Side-chain recognition between a nanobody and an addiction module antidote protein

A surface that mixes nonpolar side chains with carboxylates poses a problem for any binder: burying the former is favorable, while taking water from the latter is costly unless polar partners replace it. The addiction module antidote protein from Alteromonadales presented such a surface, spread over helices and loops, and a series of nanobody mutants was ranked against it. All structures and outcomes here were computed rather than measured, and real binding may differ.

The target sequence, possibly one domain of the protein, was: MTEQLTEFNPFEFMETQDEINAFLLECYQDEDPNTFVTALGQLVKLHGVSSVAEQAGLNRESMYKTFNGKTQPKWDTIVRVMKTLHVNMSFA

The starting nanobody was: QLQLVESGGGLVQAGGSLRLSCTASGSSDIMGWFRQGPGKEREFVAYITIKSGSTYYADSVKGRFTISRDNAKNTLYLQMNSLKSEDTAVYYCAAMDISSFRLLVWGKGTRVTVSS

Predicted complex (target, then binder):
């Protein structure tokens, strides 16, 4: 049912960084490591891809490729984006 | 195919309480509630992640509504307390896979009317 594939960005409804970090931690714990990358990409979209790229020291084209779901990004890229977005996950 | 069936809607006086249920025919990573009031666009109410049970609420319902799930029954609940006239809406259950970040399916909705 194609009508039922409505785009939904859960980060739009989060008020605090703690909520964002907790959700990303849940994505990180998924068996598919691409789940975390996809989730981080949704957070990047919410903040603006060009703005995040500039702050992270990455070019805009690299950001789109990183989060299109078809690549395995370098860890350095992911860490830079996480720092820019103040992502901090506590592994207890 | 995943199907969602809502129930529990009805007429209730302001200040009252109502509990909505949504039974799913299968599993998903995130389930939630949306609502559409008269003359308004559909808006987010609450969602819960199924693995960790983390909950998220719209500001307008925070402290008054509680979302929960019974994993054994594949049933999602929305406990609505301290109801106000602005809570009047058709309430929809929805489900999403965490990997796709798209709403996979909507229920048909259950009507809640809050009278003064």
């Amino acid at each position: 049912m194609t009508e039922q594939l409505t785009e939904f960005n859960p980060f739009e409804f989060m008020e605090t960084q703690d909520e964002i970090n907790a959700f990303l931690l849940e994505c990180y714990q998924d068996e598919d490591p691409n789940t975390f990358v996809t989730a981080l990409g949704q957070l990047v979209k919410l903040h603006g891809v060009s703005s995040v790229a500039e702050q992270a020291g990455l070019n805009r084209e690299s950001m789109y490729k990183t989060f299109n779901g078809k690549t395995q990004p370098k860890w350095d890229t992911i860490v830079r984006v996480m720092k820019t977005l103040h992502v901090n996950m506590s592994f207890a | 195919q995943l199907q969602l069936v809502e129930s529990g809607g009805g007429l209730v006086q302001a200040g009252g309480s109502l509990r909505l249920s949504c039974t799913a025919s299968g599993s998903s990573d995130i389930m939630g509630w949306f609502r559409q009031g008269p003359g308004k666009e559909r808006e987010f109410v609450a969602y819960i992640t199924i693995k960790s049970g983390s909950t998220y609420y719209a500001d307008s319902v925070k402290g008054r509504f509680t979302i929960s799930r019974d994993n054994a029954k594949n049933t999602l609940y929305l406990q609505m307390n301290s109801l106000k006239s602005e809570d009047t809406a058709v309430y929809y259950c929805a489900a999403m896979d965490i990997s796709s970040f798209r709403l996979l399916v909507w229920g048909k909705g259950t009507r809640v009317t809050v009278s003064s």

Numbering ran sequentially along each chain, without an antibody scheme. In the starting model, binder F34, Y47, M96 and L103 gathered around target F8, while binder I30, T49, I98 and F101 met target F23. Binder T49 and S52 hydrogen-bonded to target E26, and binder K51 and K62 formed salt bridges with target D30 and E15, respectively. All replacements were in the binder, each mutant being made from the best design so far.

When Y47->L and I98->V were applied to the starting design, predicted binding stayed flat. Leucine kept the tyrosine's contact with target F8 but lost both the packing and the backbone hydrogen bond at P10. Valine, one carbon smaller than isoleucine, still reached target F23 and T35 but not C27. The lost contacts appeared dispensable, and the start remained the best design so far.

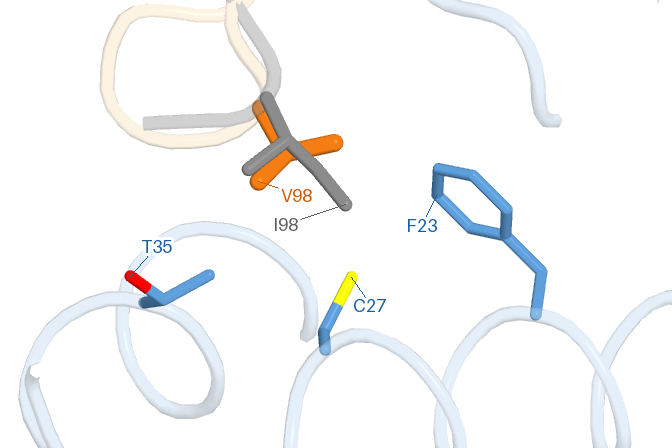
I98->V beside target F23, C27 and T35, with the old side chain gray, the new one orange and target residues blue. The close-ups each come from a single predicted structure, whose polar contacts are dashed; the description keeps to bonds found in a majority of the models.

The model suggested that Y47->G with V105->T left affinity where it was. Glycine gave up the tyrosine's hold on target F8 and P10, and threonine lost a glancing contact with target Q4. That a whole aromatic ring could go implied that position 47 contributed little on balance.

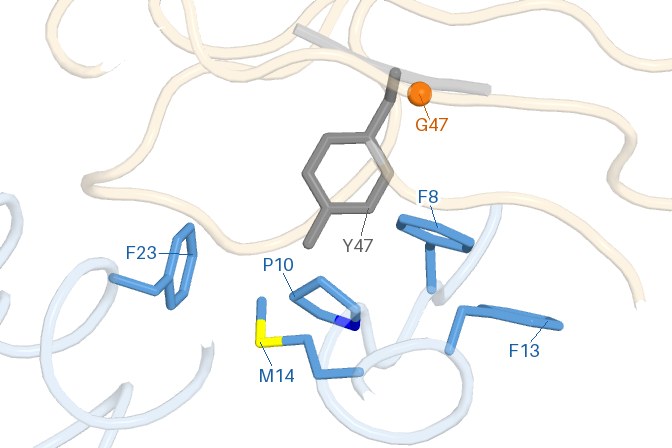
Y47->G among target F8, P10, F13, M14 and F23.

Computed binding strength for the mutant with F101->M, R102->P and L104->D seemed level with the start. Methionine retained target P10, A39 and Q42 but left F23 and T38. Proline traded target L5 for E7 and a backbone hydrogen bond with F8. Aspartate hydrogen-bonded to target T6, while binder L103 lost its own bond there. Gains and losses may have cancelled.

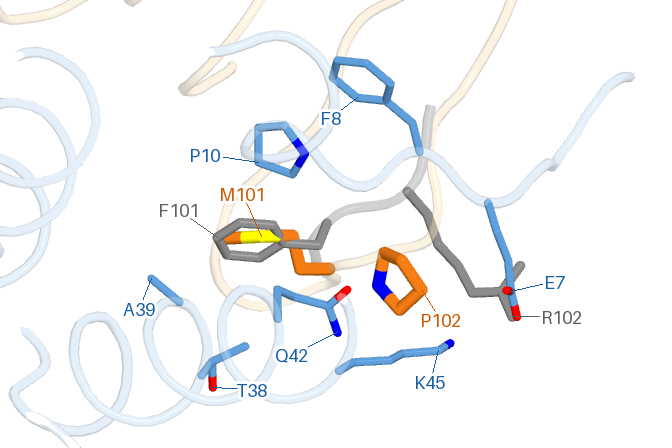
F101->M and R102->P near target E7, F8, P10, A39 and Q42.

With Y47->G, K51->R and L103->D in place, expected binding hardly moved. The lysine's salt bridge to target D30 gave way to arginine packing on target Q29 and bonding to its backbone. Neither G47 nor D103 of the binder held a steady contact, although both predecessors had touched target F8. The contacts did not explain why so much loss was tolerated.

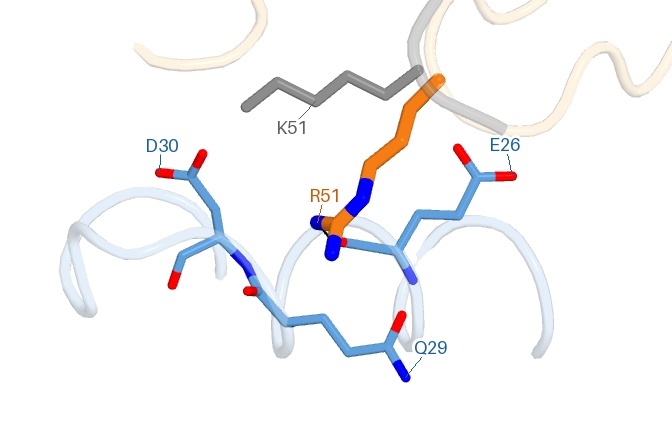
K51->R beside target E26, Q29 and D30.

According to the model, M96->I with R102->N left affinity about the same. Isoleucine lay against target F8 as methionine had, one nonpolar chain standing in for another. Asparagine lost the arginine's packing on target L5 and only grazed T6, E7 and F8. Elsewhere binder Y47 reached target F23 and binder K62 paired with target E19, perhaps in compensation.

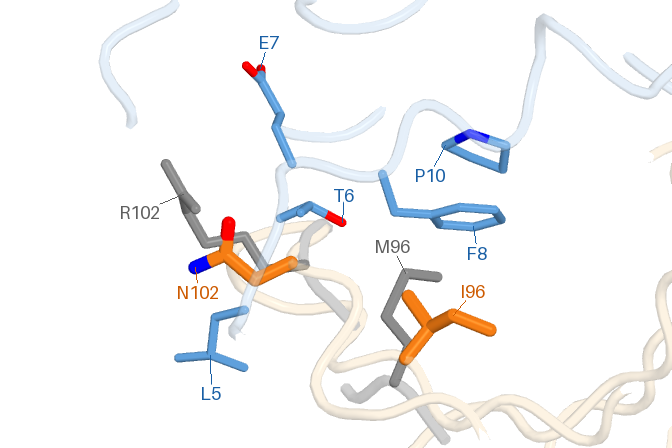
R102->N and M96->I along target L5, T6, E7, F8 and P10.

The mutant carrying T49->S, Y56->F and S99->T appeared to match the start in predicted binding strength. Serine kept the hydrogen bond to target E26 but lost the packing on F23. Phenylalanine covered target M14 and E19 as tyrosine had, suggesting that the phenolic hydroxyl was unnecessary. Position 99 stayed at the margin of target T35 and T38.

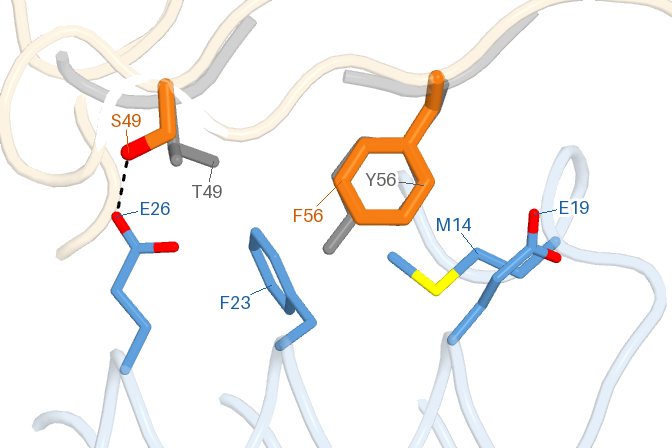
Y56->F and T49->S with target M14, E19, F23 and E26.

When K51->A, I98->L and R102->E were introduced, modelled binding held steady. Alanine removed the salt bridge to target D30, and leucine kept target F23 and C27 but not T35. Glutamate left target L5 and sat near the like charge of E7, while binder L103 lost its backbone bond to target T6 and its contact with F8. The salt bridge again looked expendable, as ion pairs competing with water often are.

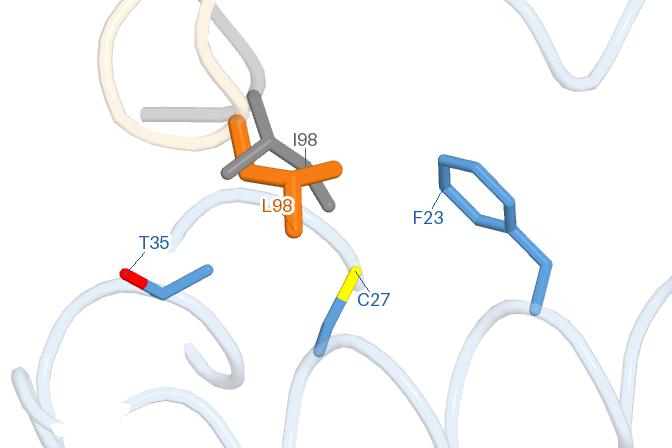
I98->L beside target F23, C27 and T35.

The model indicated that K51->S, I98->L and L103->F left affinity essentially unchanged. Serine could not pair with target D30, which now lay near the like charge of binder D29. Leucine this time made only faint contacts, away from target F23 and C27. Phenylalanine rested on target F8 without the former backbone bond to T6. None of these replacements was kept.

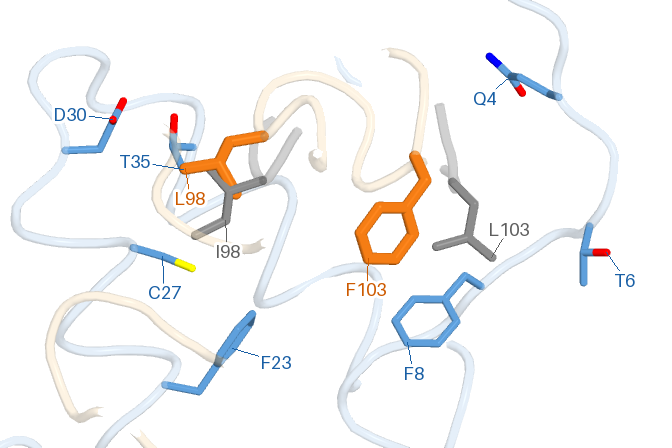
L103->F and I98->L with target T6, F8, F23, C27 and T35.

Predicted binding strength with Y56->T, F101->Y and L104->H seemed lower than for the start. The mutant could not be placed reliably, so its contacts were unknown. Binder Y56 had covered target M14 and E19, and binder F101 had sat among target P10, F23, T38, A39 and Q42, whereas binder L104 had been peripheral. Shortening the first or burying a hydroxyl on the second could have been responsible.

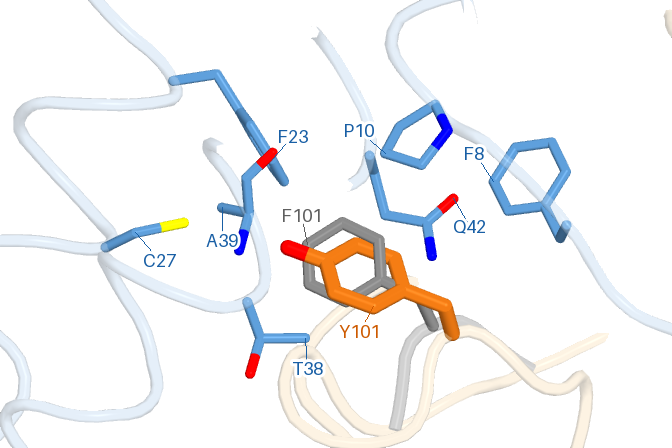
F101->Y among target P10, F23, T38, A39 and Q42.

Once I30->H, S52->G and F101->R were applied, computed binding went down, and no dependable arrangement of the complex emerged. Binder I30 and F101 had both touched target F23, and binder S52 had bonded to target E26. Polar or charged groups plausibly suited the surroundings of that phenyl ring poorly, although the lost hydroxyl could also have mattered.

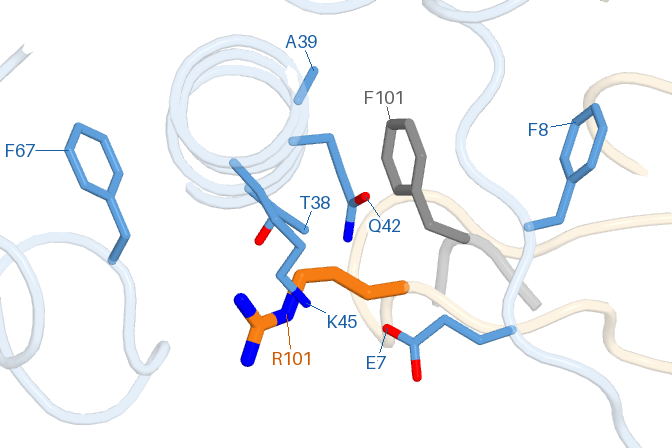
F101->R near target E7, F8, T38, A39 and Q42.

The model suggested that Y47->L, S54->T and Y56->R left affinity at its starting level. In place of the tyrosine's packing on target M14 and E19, arginine formed salt bridges with E15 and E19 and bonded to the target backbone at F13. Leucine only brushed target F13, and position 54 stayed out of contact. Binder R102 gained a backbone bond as binder L103 lost one. Complementary charges brought no net benefit in this combination.

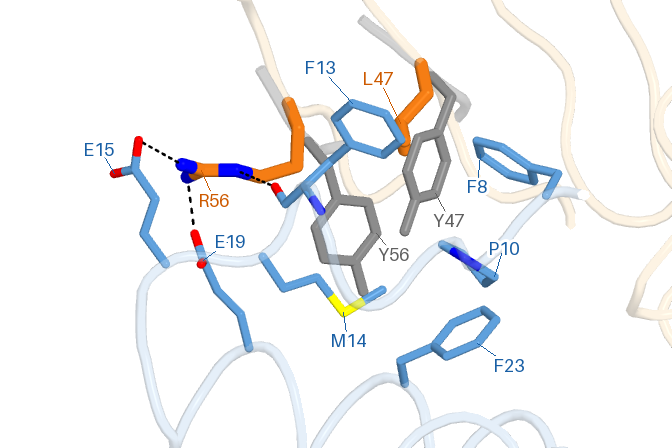
Y56->R and Y47->L with target F8, F13, M14, E15 and E19.

For the mutant with T49->E and Y56->G, expected binding strength fell below that of the start, and its placement was uncertain. Threonine had touched target F23 and hydrogen-bonded to E26, so a glutamate there probably set one carboxylate against another. Glycine also removed the side chain covering target M14 and E19, and the two effects could not be separated.

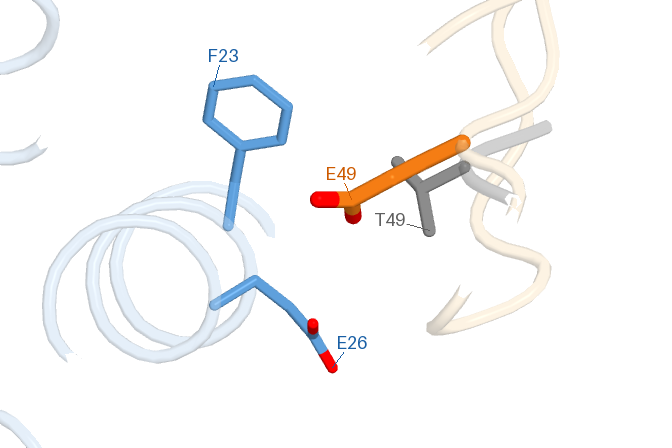
T49->E beside target F23 and E26.

When F101->M and L103->F were applied together, predicted binding went up, and this mutant became the best design so far. The flexible methionine kept target F23, T38, A39 and Q42 and exchanged P10 for C27. Phenylalanine met target F8, though the backbone bond to T6 disappeared, and binder I98 withdrew from target F23. Better nonpolar fit was a plausible cause, but each replacement had already appeared in a neutral mutant, so the benefit seemed to depend on context.

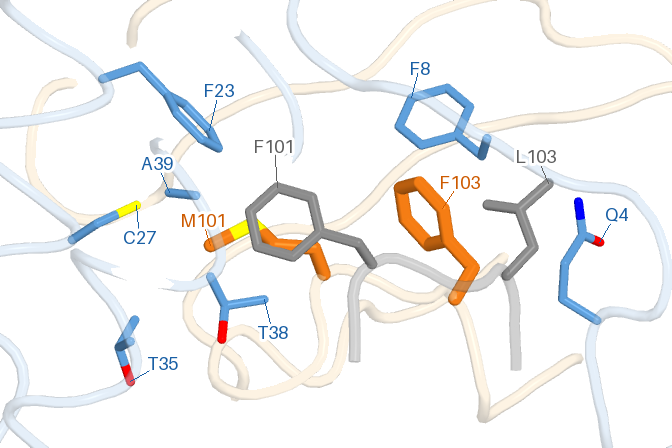
F101->M and L103->F with target F8, F23, C27, T38 and A39.

On that new background, the model suggested that I98->V, S100->N and F103->S left affinity lower than before. Valine still touched target T35, but asparagine lost a slight contact with target T38, and serine abandoned target F8. The binder shifted, bringing its L104 onto that ring. Since aspartate at 103 had been tolerated earlier, lost packing there was an incomplete explanation.

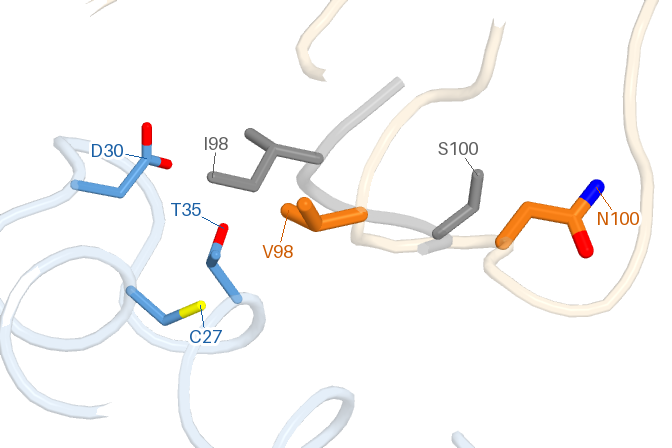
I98->V and S100->N near target C27, D30 and T35.

Modelled binding strength with Y47->S, T49->M and M101->A seemed far lower than for the best design so far, and no trustworthy complex was obtained. Alanine was presumably too small to span target F23, C27, T38, A39 and Q42, while methionine at 49 had no hydroxyl for target E26. Those were likelier causes than losing the tyrosine beside target F8 and P10, since position 47 had accepted even glycine.

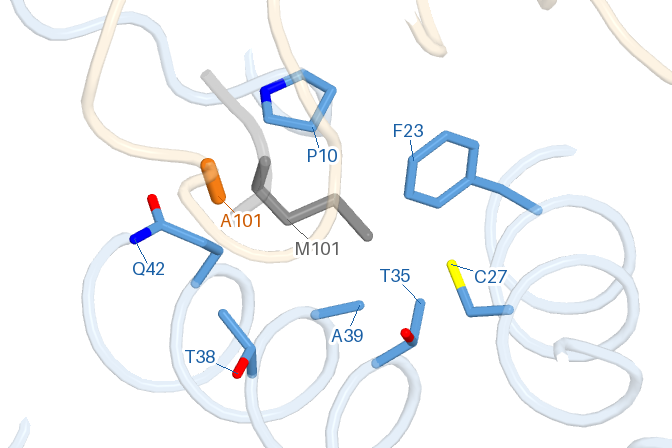
M101->A among target F23, C27, T38, A39 and Q42.

With Y56->L and L104->D applied, computed binding stayed flat, and neither replacement was retained. Leucine kept target M14 and E19 and added P10 and F13, while aspartate merely skimmed target L5. Binder Y47 moved from target P10 to F23, losing its hydrogen bond, so the packing seemed to have been redistributed without net gain.

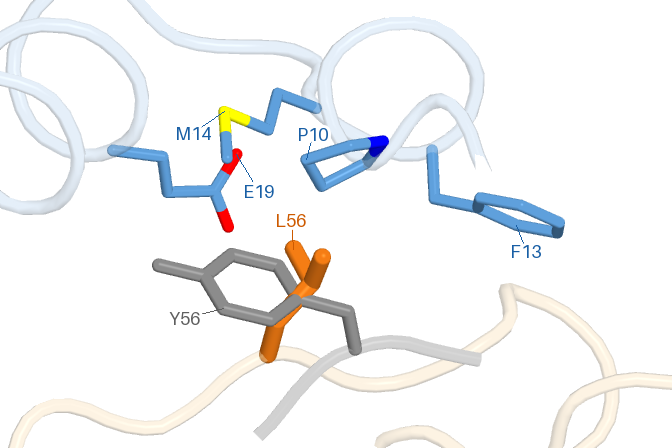
Y56->L beside target P10, F13, M14 and E19.

The model indicated that M96->Y, M101->T and L104->D left affinity higher than before, and all three were carried forward. Tyrosine kept the packing on target F8, bonded to its backbone and reached P10. Threonine surrendered most of the methionine's contacts, keeping target Q42, but its main chain hydrogen-bonded to that of target F8. Aspartate settled against target L5, where leucine had made no stable contact. Satisfying the target loop's backbone may have outweighed the lost packing, although no replacement was tested alone.

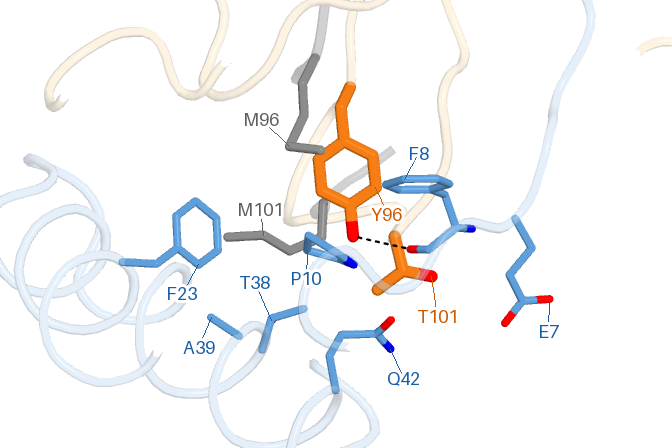
M101->T and M96->Y with target F8, P10, F23 and Q42.

Predicted binding strength with Y56->L, Y96->M and I98->L seemed higher than for the best design so far, and this mutant took its place. Binder L56 kept target F13 and M14 and exchanged E19 for P10, while position 98 moved from target T35 and A39 onto F23. The restored methionine only grazed target F8, losing the tyrosine's hydrogen bond, but binder T49 gained a bond to target E26. Matching leucines to nonpolar partners may have helped, though both had appeared earlier in neutral mutants.

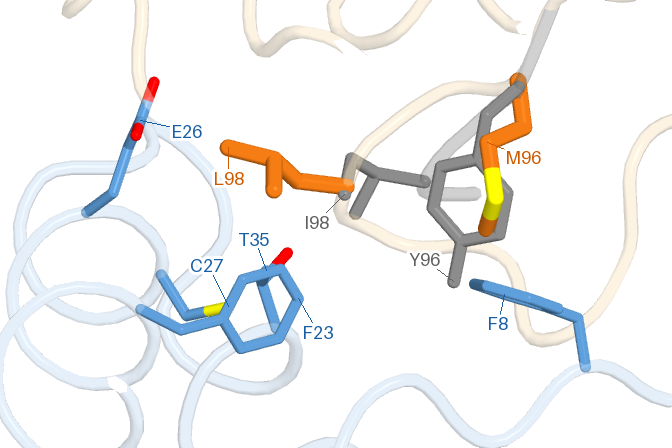
I98->L and Y96->M near target F8, F23, E26 and T35, with the old binder laid onto the new pose.

When S52->Q, R102->D and D104->E were applied, expected binding stayed about level, and they were not kept. Glutamine rested against target E26 instead of hydrogen-bonding to it. Position 102 moved from target L5 to T6 and E7, and glutamate at 104 lost a faint contact with target L5. These positions appeared permissive.

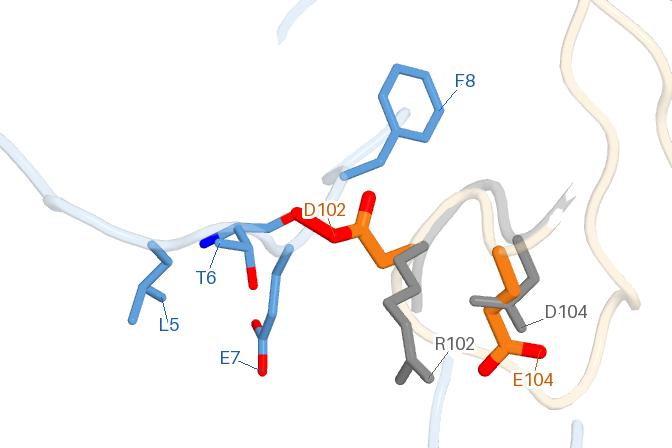
R102->D and D104->E along target L5, T6, E7 and F8.

The best design overall differed from the start by Y56->L, I98->L, F101->T, L103->F and L104->D. It ranked far above the start in predicted binding, with an interface modelled at moderate confidence.

Its sequence was: QLQLVESGGGLVQAGGSLRLSCTASGSSDIMGWFRQGPGKEREFVAYITIKSGSTLYADSVKGRFTISRDNAKNTLYLQMNSLKSEDTAVYYCAAMDLSSTRFDVWGKGTRVTVSS

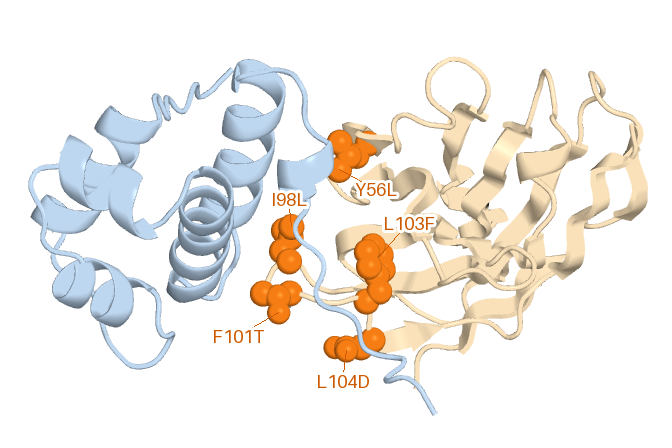
The whole final complex, with the target pale blue, the binder pale orange and side chains that differ from the start as orange spheres.

Taken together, the predictions favored nonpolar cover for target F8, P10, F13, M14 and F23. Binder F34, F44, Y47 and F103 surrounded target F8, binder L56 covered target P10, F13 and M14, and binder L98 met target F23. Polar contacts completed the fit: binder T101 paired with the backbone of target F8, the hydroxyls of binder T49 and S52 engaged target E26, and binder K62 bridged to target E15. Binder positions 47, 51, 102 and 104 accepted varied chemistry, and extra salt bridges brought no evident reward.

The predictions were most selective at binder positions 49, 56 and 101. They favored a small hydroxyl-bearing residue at 49, a side chain of at least leucine's size at 56, and methionine or threonine at 101, where phenylalanine was also accommodated. The choices to avoid, each seen only alongside other replacements, were glutamate or methionine at 49, glycine or threonine at 56, and alanine, arginine or tyrosine at 101.